# Side-chain swaps in a nanobody against a Neochlamydia DUF6088 family protein

The target was a DUF6088 family protein from unclassified Neochlamydia, possibly a single domain of it: MRQSIEIAVKNRIIEQGRGWCFTPMHFSDLGSDTSIRKSLSQLQKQNIIRRLDQGVYDYPKIHDLLSTLPPRFE

The starting nanobody (VHH), numbered sequentially and not by an antibody scheme, was: QVQLQESGGGLVQAGGSLRLSCTVSGRTSGVLLTGWFRQAAGKGREFVAAMFAGDGDTYHTDSVKGRFTISKDSAKNTMYLQMNSLKPEDTAVYYCAHLLSTYTGSGTELFTNWGQGTQVTVSS

The site combined a hydrophobic helical stretch of the target (I62, L65, L66, L69) with a more polar surface around R18, N47 and R50 to D53. All three nanobody CDRs and several framework residues met it. Every structure and binding outcome here was computed, not measured in the laboratory. Each mutant was built from, and compared with, the best design so far, called the template.

## 1. G54D/L110E

Binder G54, in CDR2, grazed target Q46, N47 and I48, while L110, in CDR3, packed on target T68. Making both acidic was predicted to be deleterious. D54 and E110 formed salt bridges with target R18 and R50 respectively, but binder D55 lost its hydrogen bond to target Y59. The new pairs may not have repaid the cost of desolvating the charges.

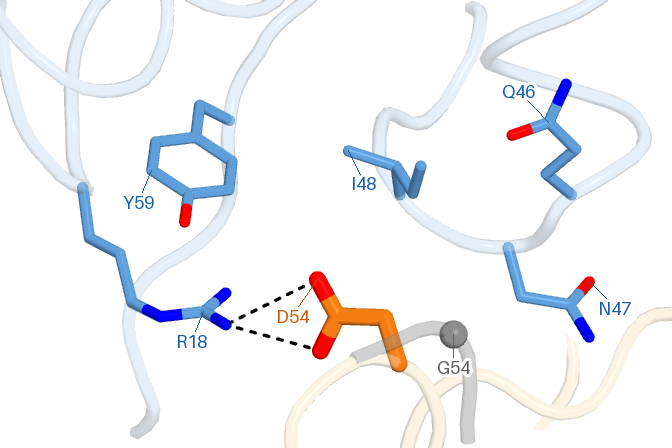
G54D near target R18 and I48, with the old side chain gray, the new one orange and target residues blue. In every panel, a dashed line is a polar contact in that particular model; a bond that most other predictions lack is treated as absent in the text.

## 2. F52Q/G54Y

Binder F52, in CDR2, lay against target R18, P60, K61, I62 and L65. Its swap to glutamine, with tyrosine at the lightly touching G54, was predicted to be strongly deleterious. No reliable binding arrangement emerged, so lost hydrophobic packing at 52 could not be distinguished from crowding at 54.

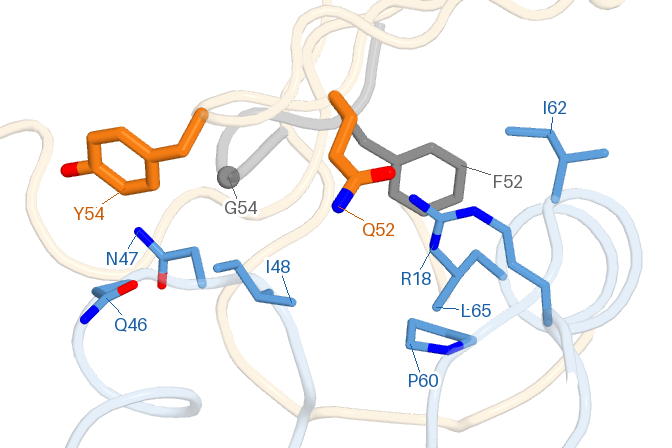
F52Q/G54Y laid onto the template's pose, near target R18, I48 and I62.

## 3. F52M

Here the ring of F52, spanning target R18 and P60 to L65, alone gave way to methionine. The prediction was strongly deleterious. M52 reached only target I62, and the nanobody shifted, gaining contacts with target R72 and F73. A flexible chain apparently could not replace the broad, flat ring.

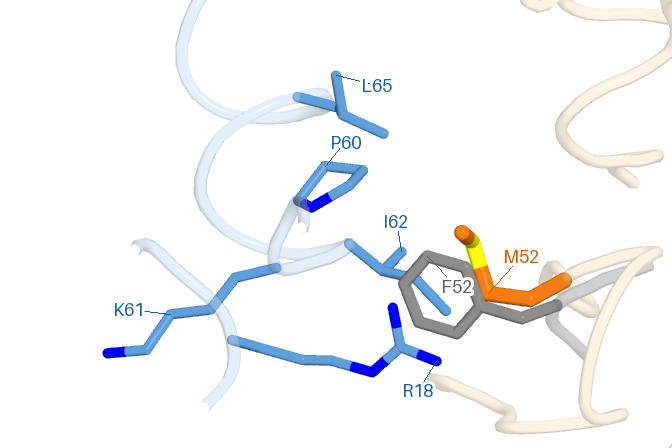
F52M beside target R18, I62 and L65.

## 4. D57E/L110M

Binder D57, in CDR2, formed a salt bridge with target R18, and L110 rested on target T68. Lengthening both was predicted to be beneficial, and this mutant became the template. E57 and M110 kept the same partners. Extra reach may have eased either contact, but their contributions were not separated.

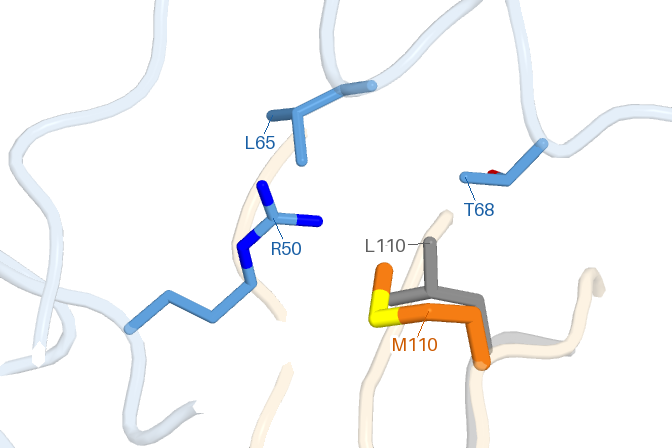
L110M with target R50, L65 and T68.

## 5. F52I/G54N/L99S

Binder F52 now touched target R18, I62 and L65, G54 skimmed target Q46 to I48, and L99, in CDR3, covered target L65 and L69. Swapping all three was predicted to be strongly deleterious. The model could not place the nanobody with confidence, plausibly because hydrophobic cover was stripped from both sides of the contact with target L65.

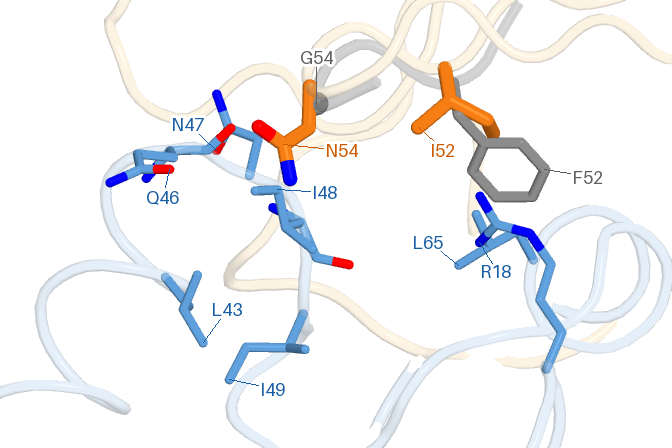
F52I/G54N overlaid on the template's pose, near target R18, N47 and L65.

## 6. T108Y

In CDR3, binder T108 hydrogen-bonded to the backbone of target R51 and touched target L52. Tyrosine here was predicted to be strongly deleterious. The pose moved, Y108 landed on target L69, and binder L32 and L33 both left target L65. In this template, the larger ring seemed to be accommodated at the expense of CDR1 packing.

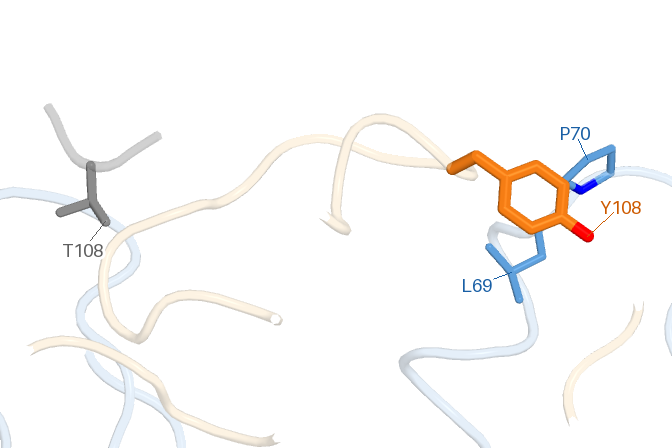
T108Y near target L69 and P70, with the old binder laid onto the new pose.

## 7. D55L/T102R/T108Y

Binder D55, in CDR2, paired with target R18, T102 in CDR3 had no stable partner, and T108 met target R51 and L52. Together, the swaps were predicted to be beneficial, and all entered the template. L55 packed on target I14 and I48, while R102 found no lasting contact. Y108 now lay along target R51 to D53 and hydrogen-bonded to R51. Its effect evidently depended on its companions; perhaps L55 steadied the pose while E57 still served target R18.

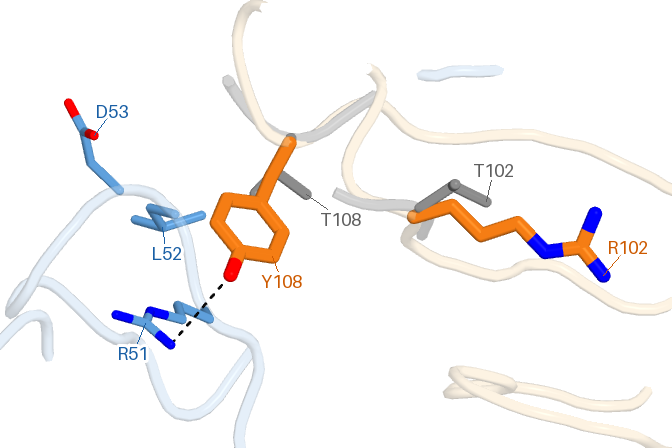
T108Y and T102R, shown with target R51, L52 and D53.

## 8. L55I/Y59D

Binder L55 sat on target I14 and I48, and binder Y59, also in CDR2, on target I62. The double swap was predicted to be strongly deleterious. I55 only brushed target K10 and Y59, while D59 remained against target I62. Either the earlier branching of isoleucine or a charge beside a hydrophobic residue could have been responsible.

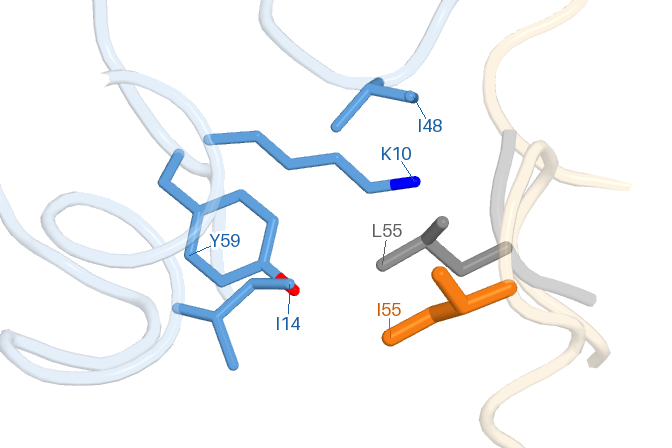
L55I near target K10, I14, I48 and Y59.

## 9. T34K

Binder T34, in CDR1, had no persistent contact with the target. Lysine was predicted to be beneficial and was carried forward. K34 had no such contact either, so the interface offered no explanation for the gain.

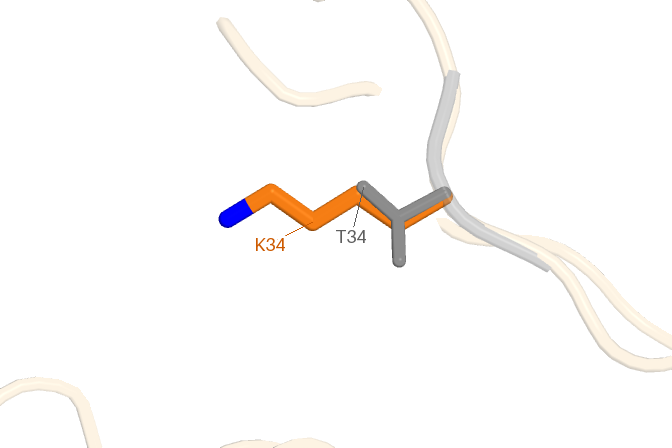
T34K, with no target residue near enough to be drawn.

## 10. F52M

Methionine was tried again at F52, which packed on target R18, I62 and L65 in the updated template. As before, it was predicted to be strongly deleterious. M52 held only target I62, the pose shifted, and binder Y108 lost its hydrogen bond to target R51. The ring thus appeared to position the whole nanobody.

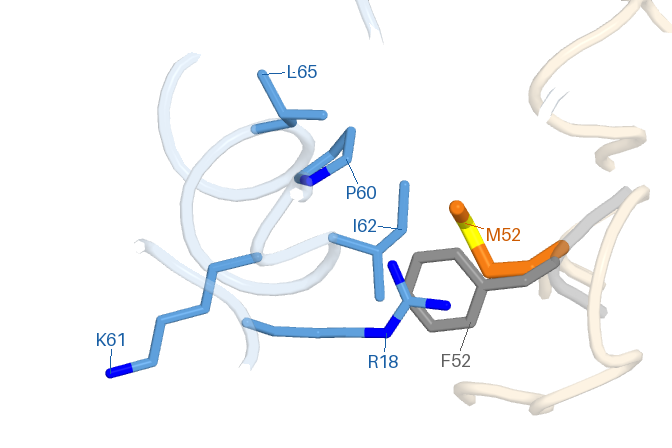
F52M with target R18, I62 and L65.

## 11. G54Q

Binder G54, which lay lightly against target Q46, N47 and I48, became glutamine. This was predicted to be strongly deleterious. Q54 packed on those residues, but binder L55 left target I48 and the backbone of binder V31 lost its hydrogen bond to target N47. Glycine probably allowed a close approach that a side chain obstructed.

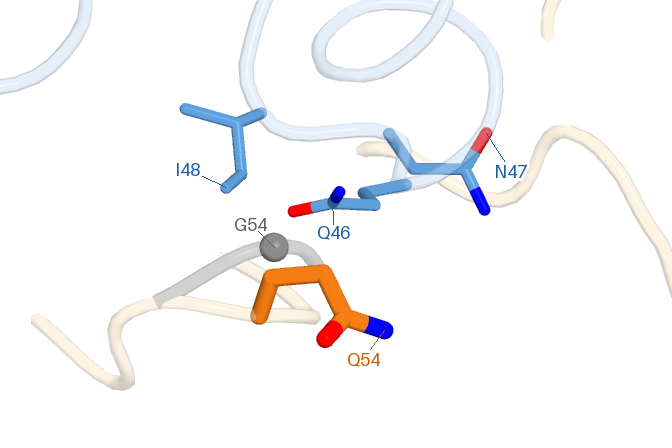
G54Q facing target Q46, N47 and I48.

## 12. Y59F/M110E

Binder Y59 touched target I62, and M110 touched target T68. Removing the hydroxyl from one and charging the other was predicted to be deleterious. Both contacts survived, and E110 added a salt bridge to target R50. As in mutant 1, that pairing came without an overall gain, perhaps because the charge was costly to bury.

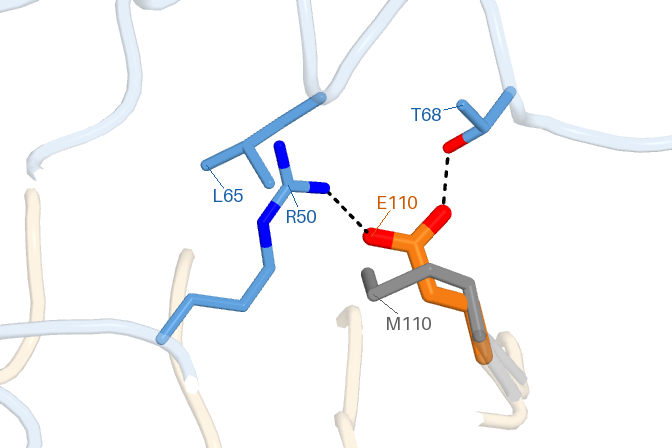
M110E near target R50, L65 and T68.

## 13. L32T

In CDR1, binder L32 bridged target R50 and L65. The smaller, polar threonine was predicted to be strongly deleterious. T32 reached L65 but not R50, and the hydrogen bond from binder Y108 to target R51 disappeared. Leucine may have fitted this space closely enough to support neighbouring contacts.

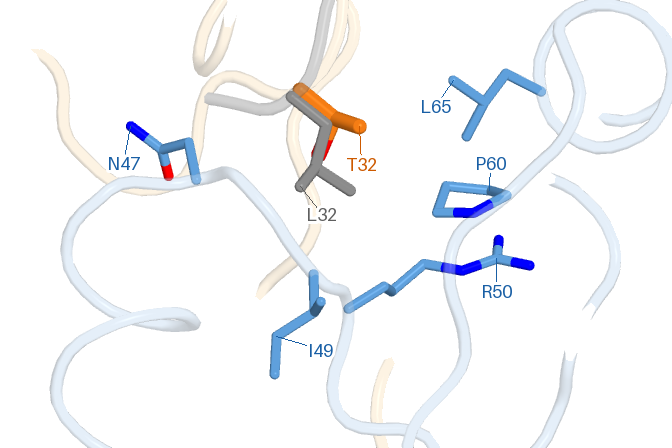
L32T with target N47, R50 and L65.

## 14. Y59F

Binder Y59, resting on target I62, was now changed to phenylalanine alone. The swap was predicted to be neutral, and the template kept tyrosine. F59 made the same contact, suggesting that the hydroxyl was dispensable and that M110E had caused the decline in mutant 12.

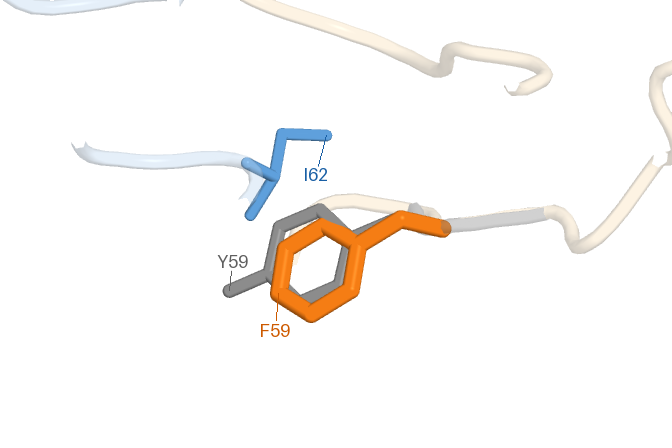
Y59F against target I62.

## 15. L33V/L99V/M110A

Binder L33, in CDR1, packed on target I62 and L65, L99 on target L65 and L69, and M110 on target T68. Shortening all three was predicted to be strongly deleterious. Each kept its partners, so the contacts alone did not account for the loss, although smaller side chains presumably buried less surface.

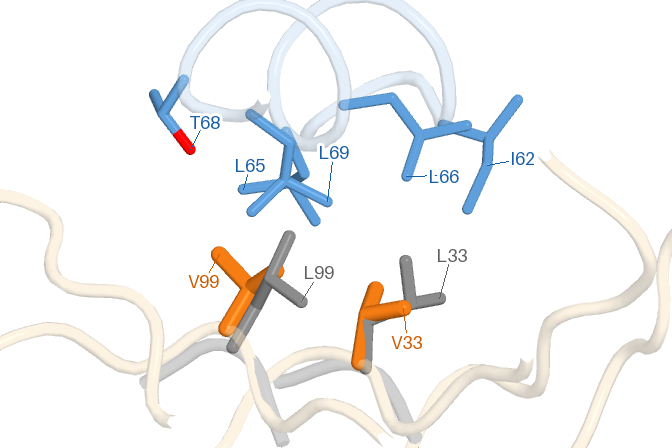
L99V and L33V along target I62, L65 and L69.

## 16. V31N/Y108I/M110L

The backbone of binder V31 bonded to target N47, Y108 engaged target R51 and L52, and M110 met target T68. The prediction for this mutant was strongly deleterious. N31 and L110 preserved their contacts, whereas I108 touched only target R50. Losing tyrosine's hydrogen bond and strand packing was a likely, though unisolated, cause.

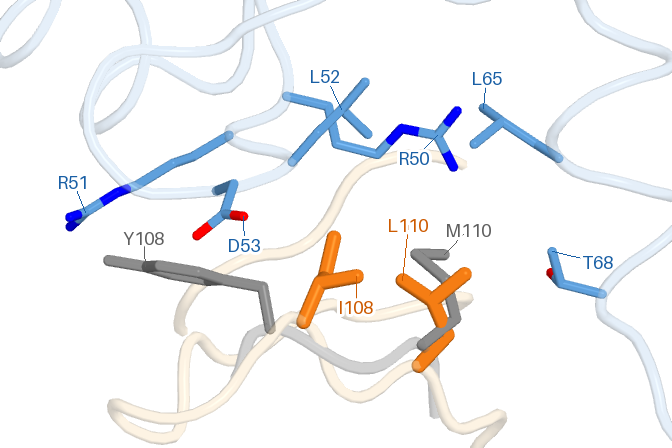
Y108I and M110L near target R50, R51, L52 and T68.

## 17. L33A/F52M/M110T

Binder L33 and F52 shared target I62 and L65, with F52 also on target R18 and M110 on target T68. Replacing them was predicted to be strongly deleterious. A33 scarcely reached its partners, M52 lost target L65, and T110 traded target T68 for a hydrogen bond to R50. F52M had been damaging by itself, so the share of the other swaps was unclear.

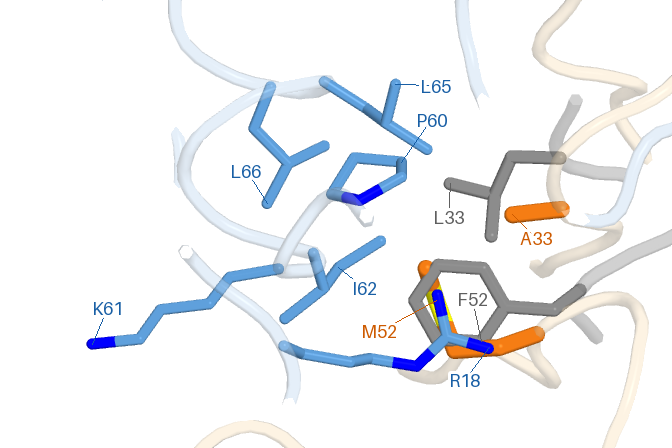
F52M and L33A beside target R18, I62 and L65.

## 18. L32F/F52Y/L55M

Binder L32 contacted target R50 and L65, F52 target R18, I62 and L65, and L55 target I14 and I48. This combination was predicted to be strongly deleterious. F32 spread onto target N47 and I49, Y52 added a hydrogen bond to the backbone of target I62, and M55 left target I48. Binder Y108 lost its bond to target R51, suggesting that the added contacts came with a poorer fit.

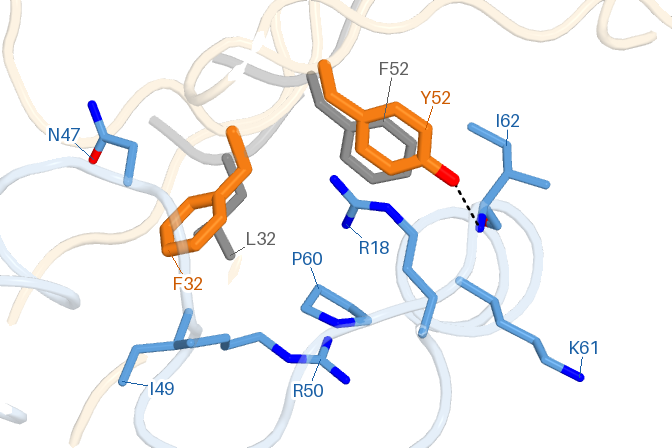
L32F and F52Y near target N47, I49, R50 and I62.

## 19. L32W

Binder L32, lying between target R50 and L65, was enlarged to tryptophan. The swap was predicted to be strongly deleterious. W32 also reached target N47 and I49, but binder Y108 lost target R51 and L55 lost target I48. Since threonine had also fared poorly, this space appeared to suit leucine's intermediate size.

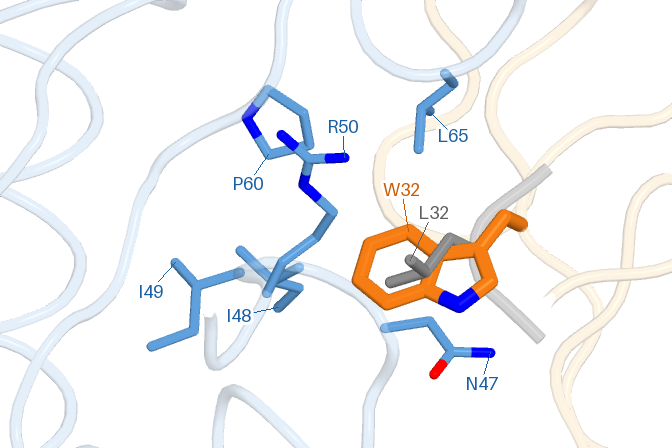
L32W among target N47, I49, R50 and L65.

## The final design and the target's preferences

The best design was mutant 9, carrying T34K/D55L/D57E/T102R/T108Y/L110M: QVQLQESGGGLVQAGGSLRLSCTVSGRTSGVLLKGWFRQAAGKGREFVAAMFAGLGETYHTDSVKGRFTISKDSAKNTMYLQMNSLKPEDTAVYYCAHLLSRYTGSGYEMFTNWGQGTQVTVSS

Its interface was modelled with confidence, and its predicted binding was far better than that of the starting nanobody.

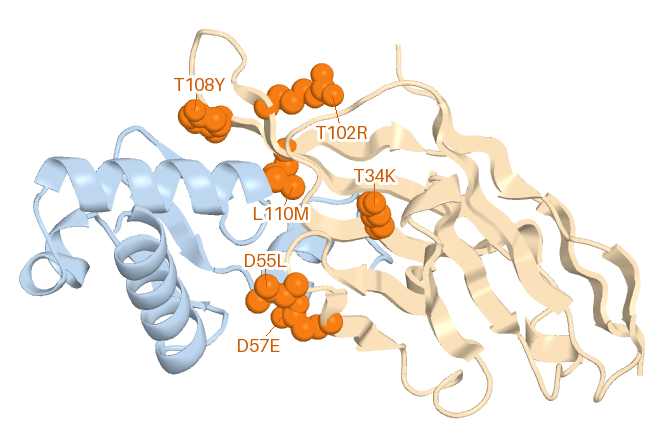
The final complex, with the target pale blue, the binder pale orange and the changed side chains as orange spheres.

The predictions favored hydrophobic cover of the target's I62 to L69 stretch, supplied by binder F52, leucines at 32, 33 and 99, framework F37 and F47, and either tyrosine or phenylalanine at 59. The clearest single-position preferences were phenylalanine at 52, leucine at 32 and glycine at 54.

Around this core, the model favored binder L55 on target I14 and I48, E57 paired with target R18, M110 on target T68, and Y108 along target R51 and L52. These arrived in combinations, and Y108 was deleterious when introduced alone. Lysine at binder 34 was favored for reasons the contacts did not reveal.

The predictions argued against replacing the ring at binder 52, resizing 32, adding a side chain at 54, placing glutamate at 110, or trimming several hydrophobic residues together. New salt bridges and extra contacts repeatedly failed to improve predicted binding, often because they seemed to disturb the packing already in place.